Biochemist: The target is an (S)-ureidoglycine aminohydrolase cupin domain-containing protein from Betaproteobacteria.

Target sequence: MNSTTQPSLPTLTDFLGRPAPSHDNPRPDRLVKGNPDRTTWTHYSATQGDFDCGIWACEPGAWRIAFPAGKEEFFHVISGRLRITSLAGEAREFGPGDACVIPAGFEGVFEVLEPVRKHFVVIDRNAS

Starting minibinder: DEELEKKAMELYRKLQNEVVKSGGTWEEFIKMLKKMVEEAKKSGTDEELAEIVLEIAEHYDESGSPFIFRRKKR

Computed backbone of the complex, before any changes:
Amino acid sequence: MNSTTQPSLPTLTDFLGRPAPSHDNPRPDRLVKGNPDRTTWTHYSATQGDFDCGIWACEPGAWRIAFPAGKEEFFHVISGRLRITSLAGEAREFGPGDACVIPAGFEGVFEVLEPVRKHFVVIDRNAS
Amino acid sequence: DEELEKKAMELYRKLQNEVVKSGGTWEEFIKMLKKMVEEAKKSGTDEELAEIVLEIAEHYDESGSPFIFRRKKR
Repeated sequence: MNSTTQPSLPTLTDFLGRPAPSHDNPRPDRLVKGNPDRTTWTHYSATQGDFDCGIWACEPGAWRIAFPAGKEEFFHVISGRLRITSLAGEAREFGPGDACVIPAGFEGVFEVLEPVRKHFVVIDRNAS
Repeated sequence: DEELEKKAMELYRKLQNEVVKSGGTWEEFIKMLKKMVEEAKKSGTDEELAEIVLEIAEHYDESGSPFIFRRKKR
């Protein structure tokens, strides 16, 4: 891009386009049910790596999650249905229009009941 | 560089899924990836690809939600 004598001003990022997707599966030693395919469209990543947001999709299945210190996630379900069960056994379901914050240190099971699509924001206070 | 990271993520995913099929442990998988890096260094072929695959494994996201791999700068 051009290299001017002044730094460029920050610009907005919308979600109208479709960035290149990334595909993965849960870590094998954490699998609870199946081996679901996951797709991530990252619409924005802060240069420091401490803030990422976009859209995520996942096929039915379940795996254990453990959020490290400093990492938290906000999500808003676009379609599908998921369930998060804490270590204490409390289960919460989320469907279209629902939102959730998974806080740092949270441990539990993330289960996709119907193919899910969600907006997400992830922060990481310990990103280097 | 972006193309190499995409290739590394695709290769990582294939290798990870082979661990699921074979019933191998995570520790054995990491050891195998470390050996793959050493062999790539000896052959002089695909060194950086192998290194990125190992970096993905060592920092694989435990949150279980979006995994967003970012390579450390050198």

Structural biologist: All structures and binding outcomes here are computed predictions, with no measurements behind them.

Biochemist: What does the first trial, R13M+F67W, do to the starting template?

Structural biologist: Predicted binding is about the same, so the template stays. In helix 1, methionine gives up arginine's hydrogen bond to target N25 and salt bridge to D37, but rests against D24 and N25. Binder loop residue 67 only grazes the target either way.

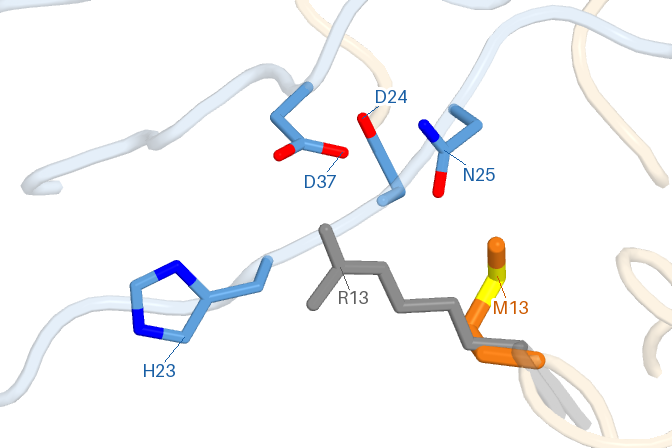
R13M near target H23, D24, N25 and D37, with the old side chain gray, the new orange and target residues blue. In every panel, a dashed line is a polar contact in that particular model; a bond that most other predictions lack is treated as absent in the text.

Biochemist: And E62L+I68Y, in the binder's loop?

Structural biologist: It is far inferior by the score. The template's E62 backbone hydrogen-bonds to target R30 and A66, while its I68 lies against target D52 and F120. The variant cannot be placed reliably, so its contacts are unknown.

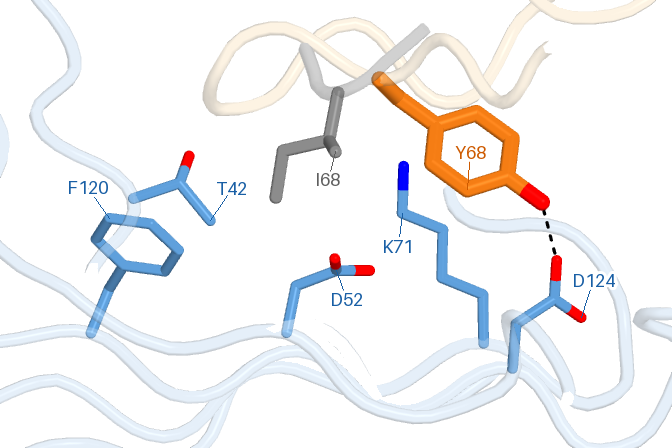
I68Y near target T42, D52 and F120.

Biochemist: What about E62W?

Structural biologist: Predicted affinity falls. Tryptophan leans on target P68 and K71, but the backbone bonds to R30 and A66 disappear. The bulky ring may pull the loop out of position.

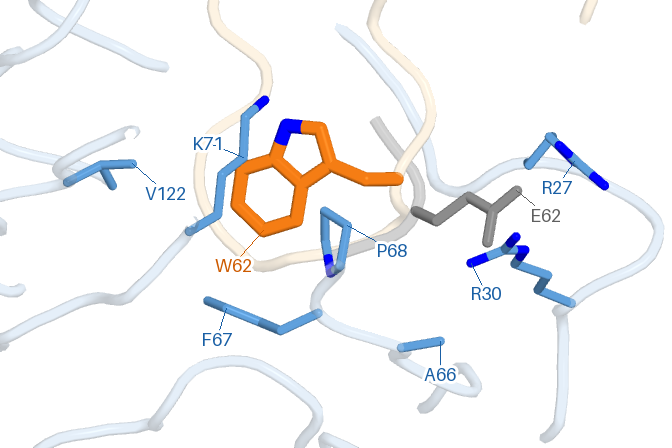
E62W among target R30, A66, P68 and K71.

Biochemist: And I68Y alone?

Structural biologist: Predicted binding is much weaker. Tyrosine meets target T42 instead of D52 and F120, suggesting that isoleucine's site cannot accommodate the longer aromatic side chain.

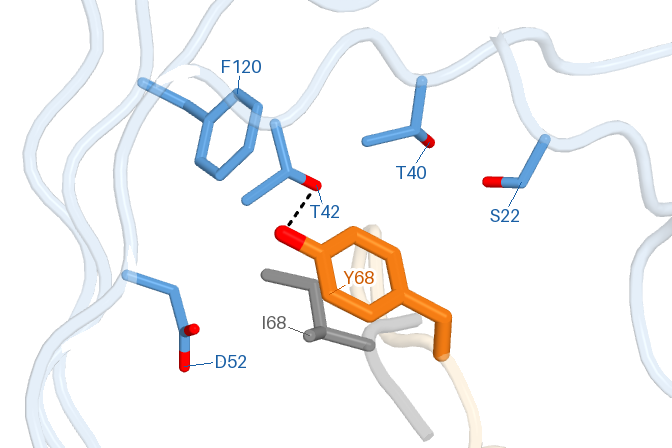
I68Y with target T40, T42, D52 and F120.

Biochemist: How does W26Y fare, in helix 2?

Structural biologist: Predicted affinity rises, and this becomes the template. Both rings lie against target R27, P28 and D29, so the contacts don't explain the gain. Perhaps a smaller, more polar ring suits that charged patch.

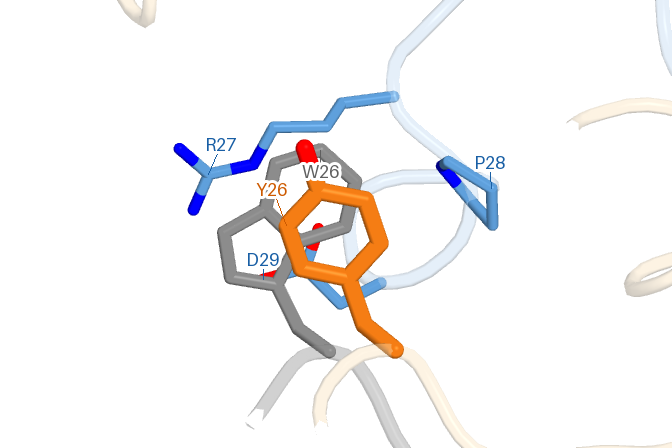
W26Y beside target R27, P28 and D29.

Biochemist: What happens with S65G+R70K in the loop?

Structural biologist: Predicted binding is stronger, and both mutations carry forward. Glycine drops serine's hydrogen bond to target K118. Lysine keeps the salt bridge to target D52 and hydrogen-bonds to the backbone of G49, which arginine simply rested against. Either loop flexibility or that new bond could help; the trial doesn't separate them.

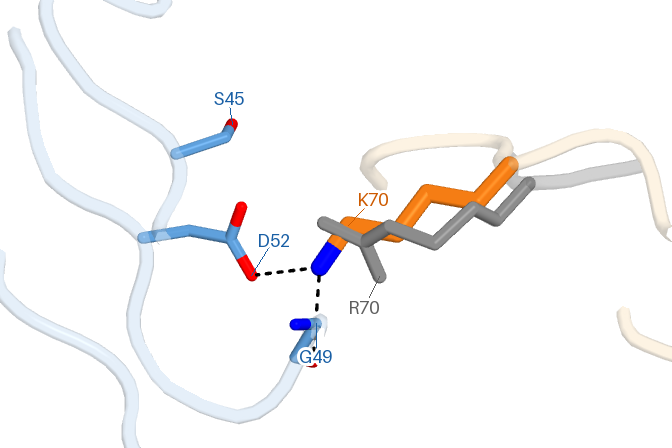
R70K near target S45, G49 and D52.

Biochemist: And M9T+E62Y?

Structural biologist: Predicted affinity falls sharply. In helix 1, threonine loses methionine's faint contact with target S22, H23 and D24. Tyrosine touches target P68 but lacks glutamate's backbone bond to R30. That resembles E62W, though either mutation could be responsible.

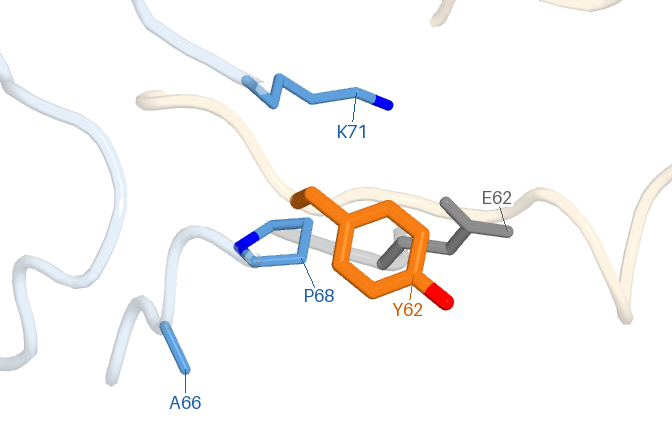
E62Y near target A66, P68 and K71.

Biochemist: What does V20S do in helix 1?

Structural biologist: It makes predicted binding far weaker. Valine covers target P28 and L31, whereas serine reaches only P28, and binder R13 also loses its salt bridge. This hydrophobic patch probably needs a nonpolar partner to seat the helix.

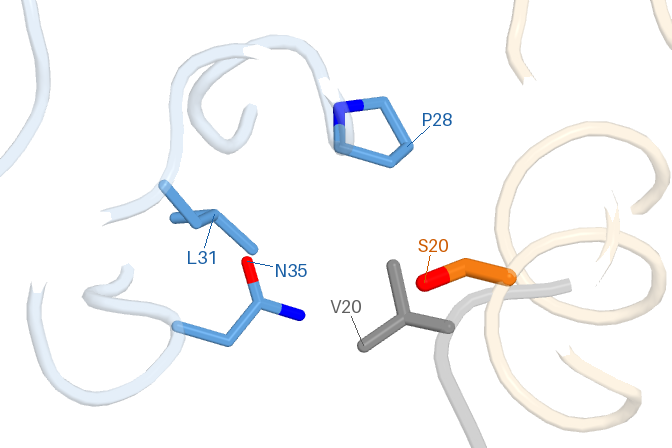
V20S beside target P28, L31 and N35.

Biochemist: How about R13K+N17Q, on the same helix?

Structural biologist: The pair is far inferior by the score. Lysine retains arginine's partners, but glutamine hydrogen-bonds to target D37 instead of N25 and N35. Asparagine's shorter reach may matter, although neither mutation is tested alone.

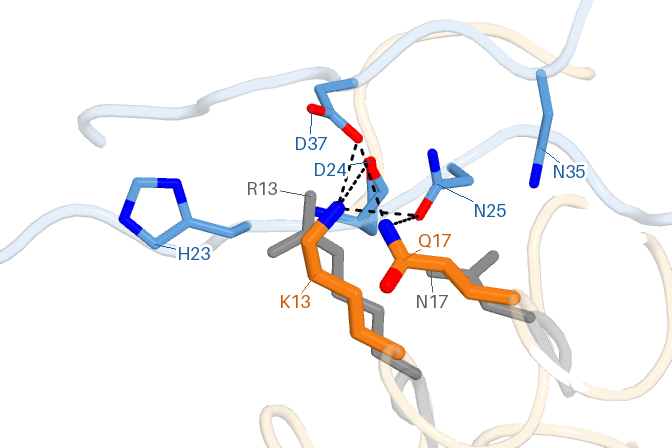
R13K+N17Q near target N25, N35 and D37.

Biochemist: And S63Y+P66N in the loop?

Structural biologist: Predicted affinity falls steeply. In the template, serine's backbone bonds to target R30 and A66, and proline sits against target W56, E73 and F120. The variant has no dependable placement. Losing a rigid, nonpolar ring beside those aromatics could hurt, as could tyrosine's bulk.

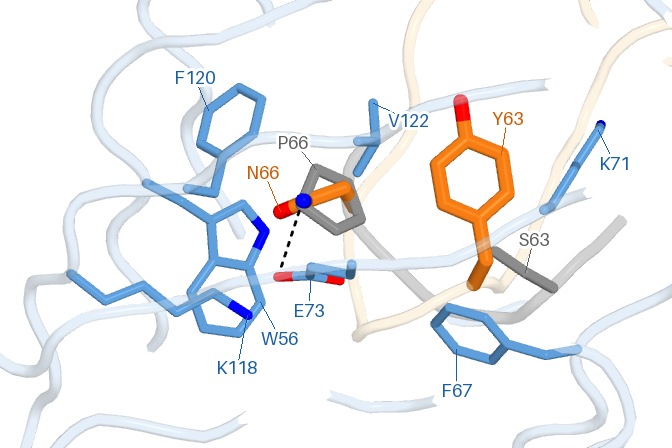
S63Y+P66N among target W56, F67, E73 and F120.

Biochemist: What comes of Y12Q+Y60V?

Structural biologist: It is superior by the score and becomes the template. Position 12, in helix 1, makes no lasting target contact either way. In the loop, valine gives up tyrosine's bond to the target N25 backbone and only brushes R27 and R30. Nearby, backbone bonds rearrange: binder E62 and S63 lose theirs, binder G64 bonds to target E73 and K118, and binder G65 to target W56. The smaller residue may let the loop resettle, but neither mutation can take sole credit.

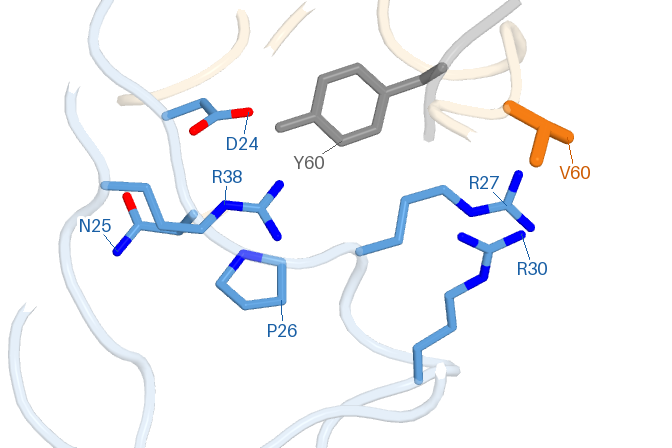
Y60V near target D24, N25, R27 and R30.

Biochemist: What about I30M in helix 2?

Structural biologist: Predicted binding is much weaker. Neither residue consistently touches the target, yet binder G64 loses its bonds to target E73 and K118. The effect is presumably indirect, perhaps through the binder's own packing.

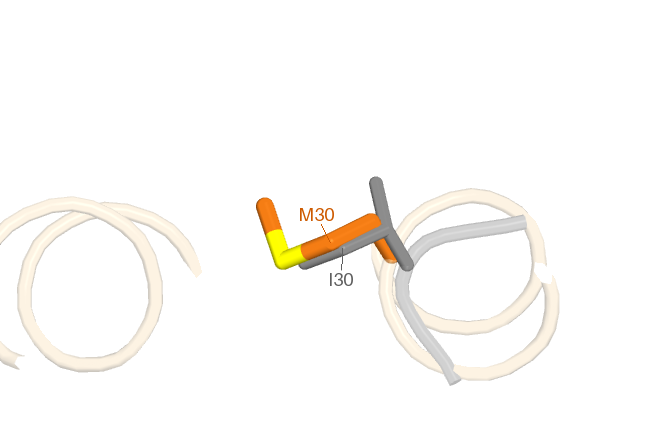
I30M, with no target residue close enough to draw.

Biochemist: And R13N?

Structural biologist: Predicted affinity falls. Asparagine keeps the hydrogen bond to target N25 but loses H23 and the D37 salt bridge. Since uncharged methionine is tolerated alongside F67W, reach may matter here as well as charge.

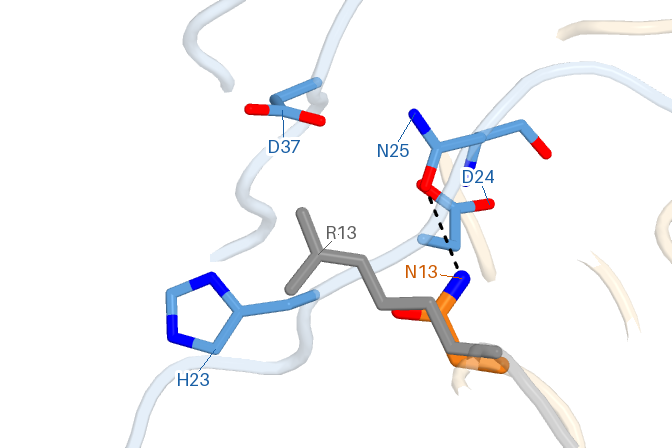
R13N beside target H23, D24, N25 and D37.

Biochemist: How does the loop mutation D61R fare?

Structural biologist: By the score, it is far inferior. Aspartate forms a salt bridge with target R38 and a backbone bond to R30. The variant's position is uncertain, but repulsion from those arginines is a plausible cause.

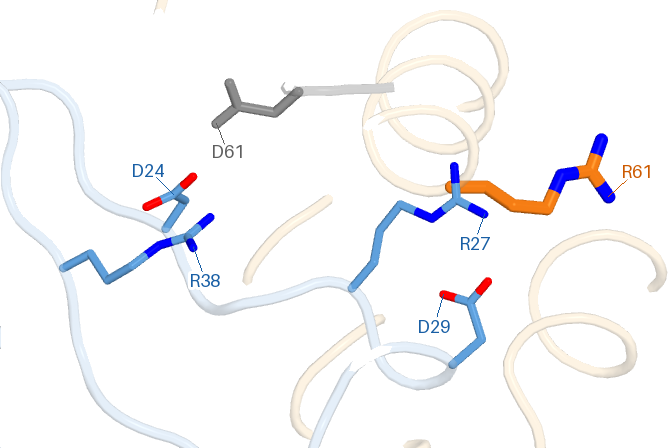
D61R laid onto the template's pose, near target D24, R27, D29 and R38.

Biochemist: And V60Q, next door?

Structural biologist: Predicted affinity is essentially unchanged, so valine stays. Glutamine skims target D24 instead of R27 and R30. Binder E62 and S63 regain backbone bonds while G64 loses its own, suggesting that the loop has alternative, comparable arrangements.

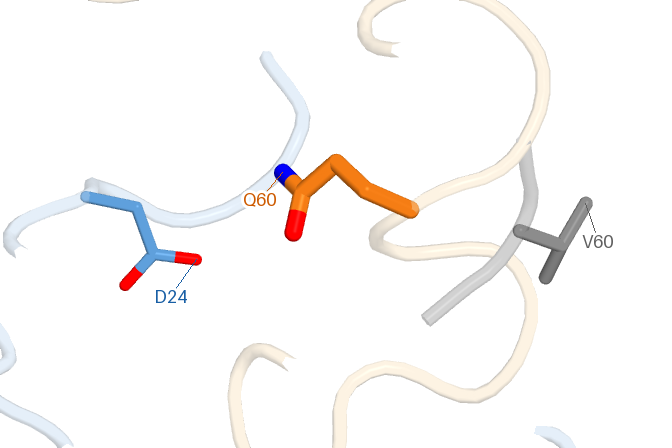
V60Q near target D24, with the old binder laid onto the new pose.

Biochemist: What does Q16Y+G64F do?

Structural biologist: Predicted binding becomes far weaker. The template's Q16, in helix 1, hydrogen-bonds to the backbone of target N25 and P26, while its G64 bonds to target E73 and K118. Large rings could disrupt either site, but no trustworthy arrangement emerges to show which.

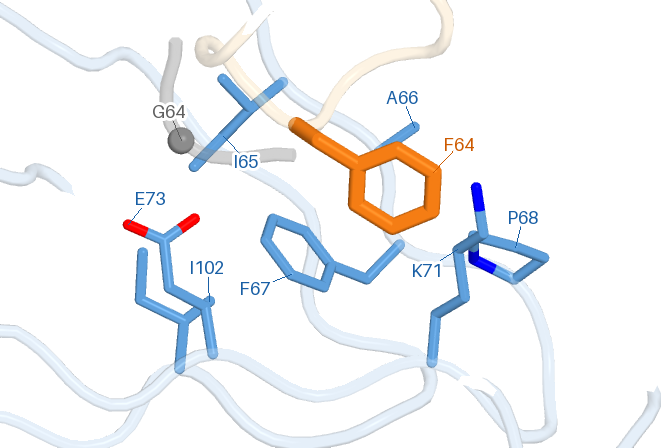
G64F laid onto the template's pose, near target F67, K71 and E73.

Biochemist: And G64M by itself?

Structural biologist: There is a large fall in predicted affinity. Methionine contacts target R30, I65, A66 and F67, but the backbone bonds to E73 and K118 go. V60Q sheds those too at no clear cost, so the problem may be fitting a side chain into this stretch of loop.

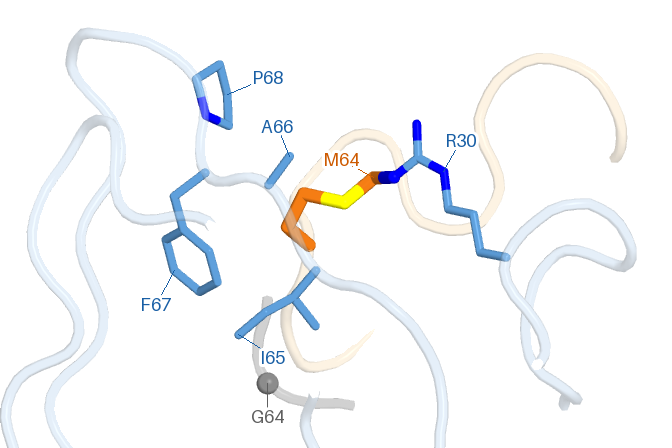
G64M near target R30, I65, A66 and F67, with the old binder laid onto the new pose.

Biochemist: What about S63I+P66Y?

Structural biologist: It is greatly inferior by the score. Isoleucine presses on target K71 and V122, where serine made only light contacts. Tyrosine keeps proline's contacts with target W56 and F120 and hydrogen-bonds to E73, but leaves K118. Binder G64 also loses its bonds. The extra bulk may distort the loop, though the mutations aren't separated.

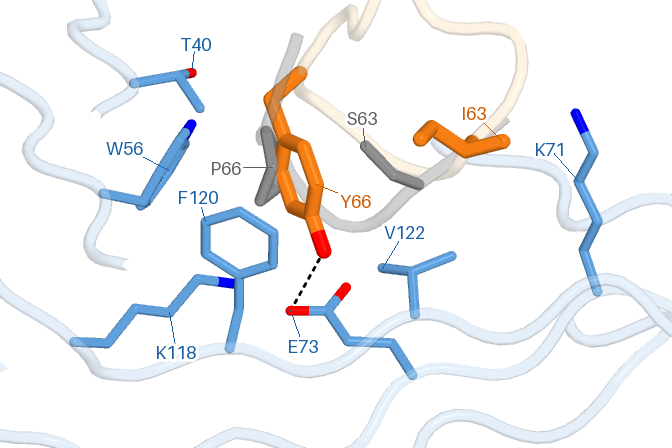
S63I+P66Y among target W56, K71, E73, F120 and V122.

Biochemist: Which design is best overall?

Structural biologist: The template carrying Y12Q+W26Y+Y60V+S65G+R70K, whose predicted binding is far stronger than the starting design's and whose interface is confidently modelled.

Final sequence: DEELEKKAMELQRKLQNEVVKSGGTYEEFIKMLKKMVEEAKKSGTDEELAEIVLEIAEHVDESGGPFIFKRKKR

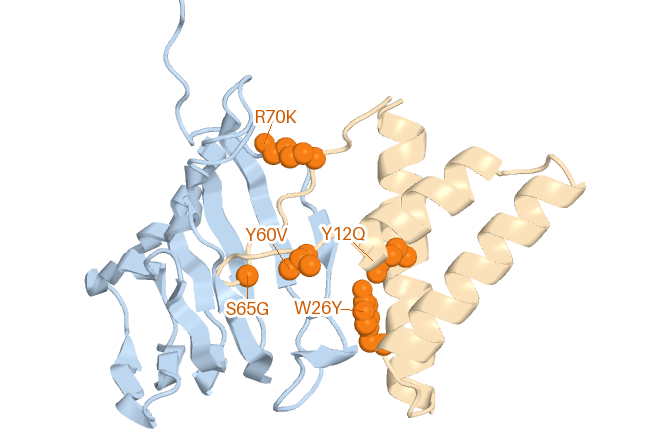
The final complex, with the target pale blue, the binder pale orange and side chains that differ from the start as orange spheres.

Biochemist: So what does this target want from a binder?

Structural biologist: On the helices, the predictions favor a long side chain at 13, with arginine reaching target D37, and the amides Q16 and N17 for hydrogen bonds around target N25. They also favor nonpolar V20 against target P28 and L31, and Y26 over target R27 to D29.

In the loop, they favor matched charges: binder D61, E62 and K70 facing target R38, K71 and D52, respectively. Glycines at 64 and 65 offer backbone bonds, binder P66 meets target W56 and F120, and binder I68 fits against target D52 and V122. Position 60 accepts valine or glutamine.

In the binder, they disfavor large rings at 62 or 68, bulk at 64, charge reversal at 61, serine at 20 and methionine at 30. Added contacts appear to count for little if the loop must change shape to make room for them.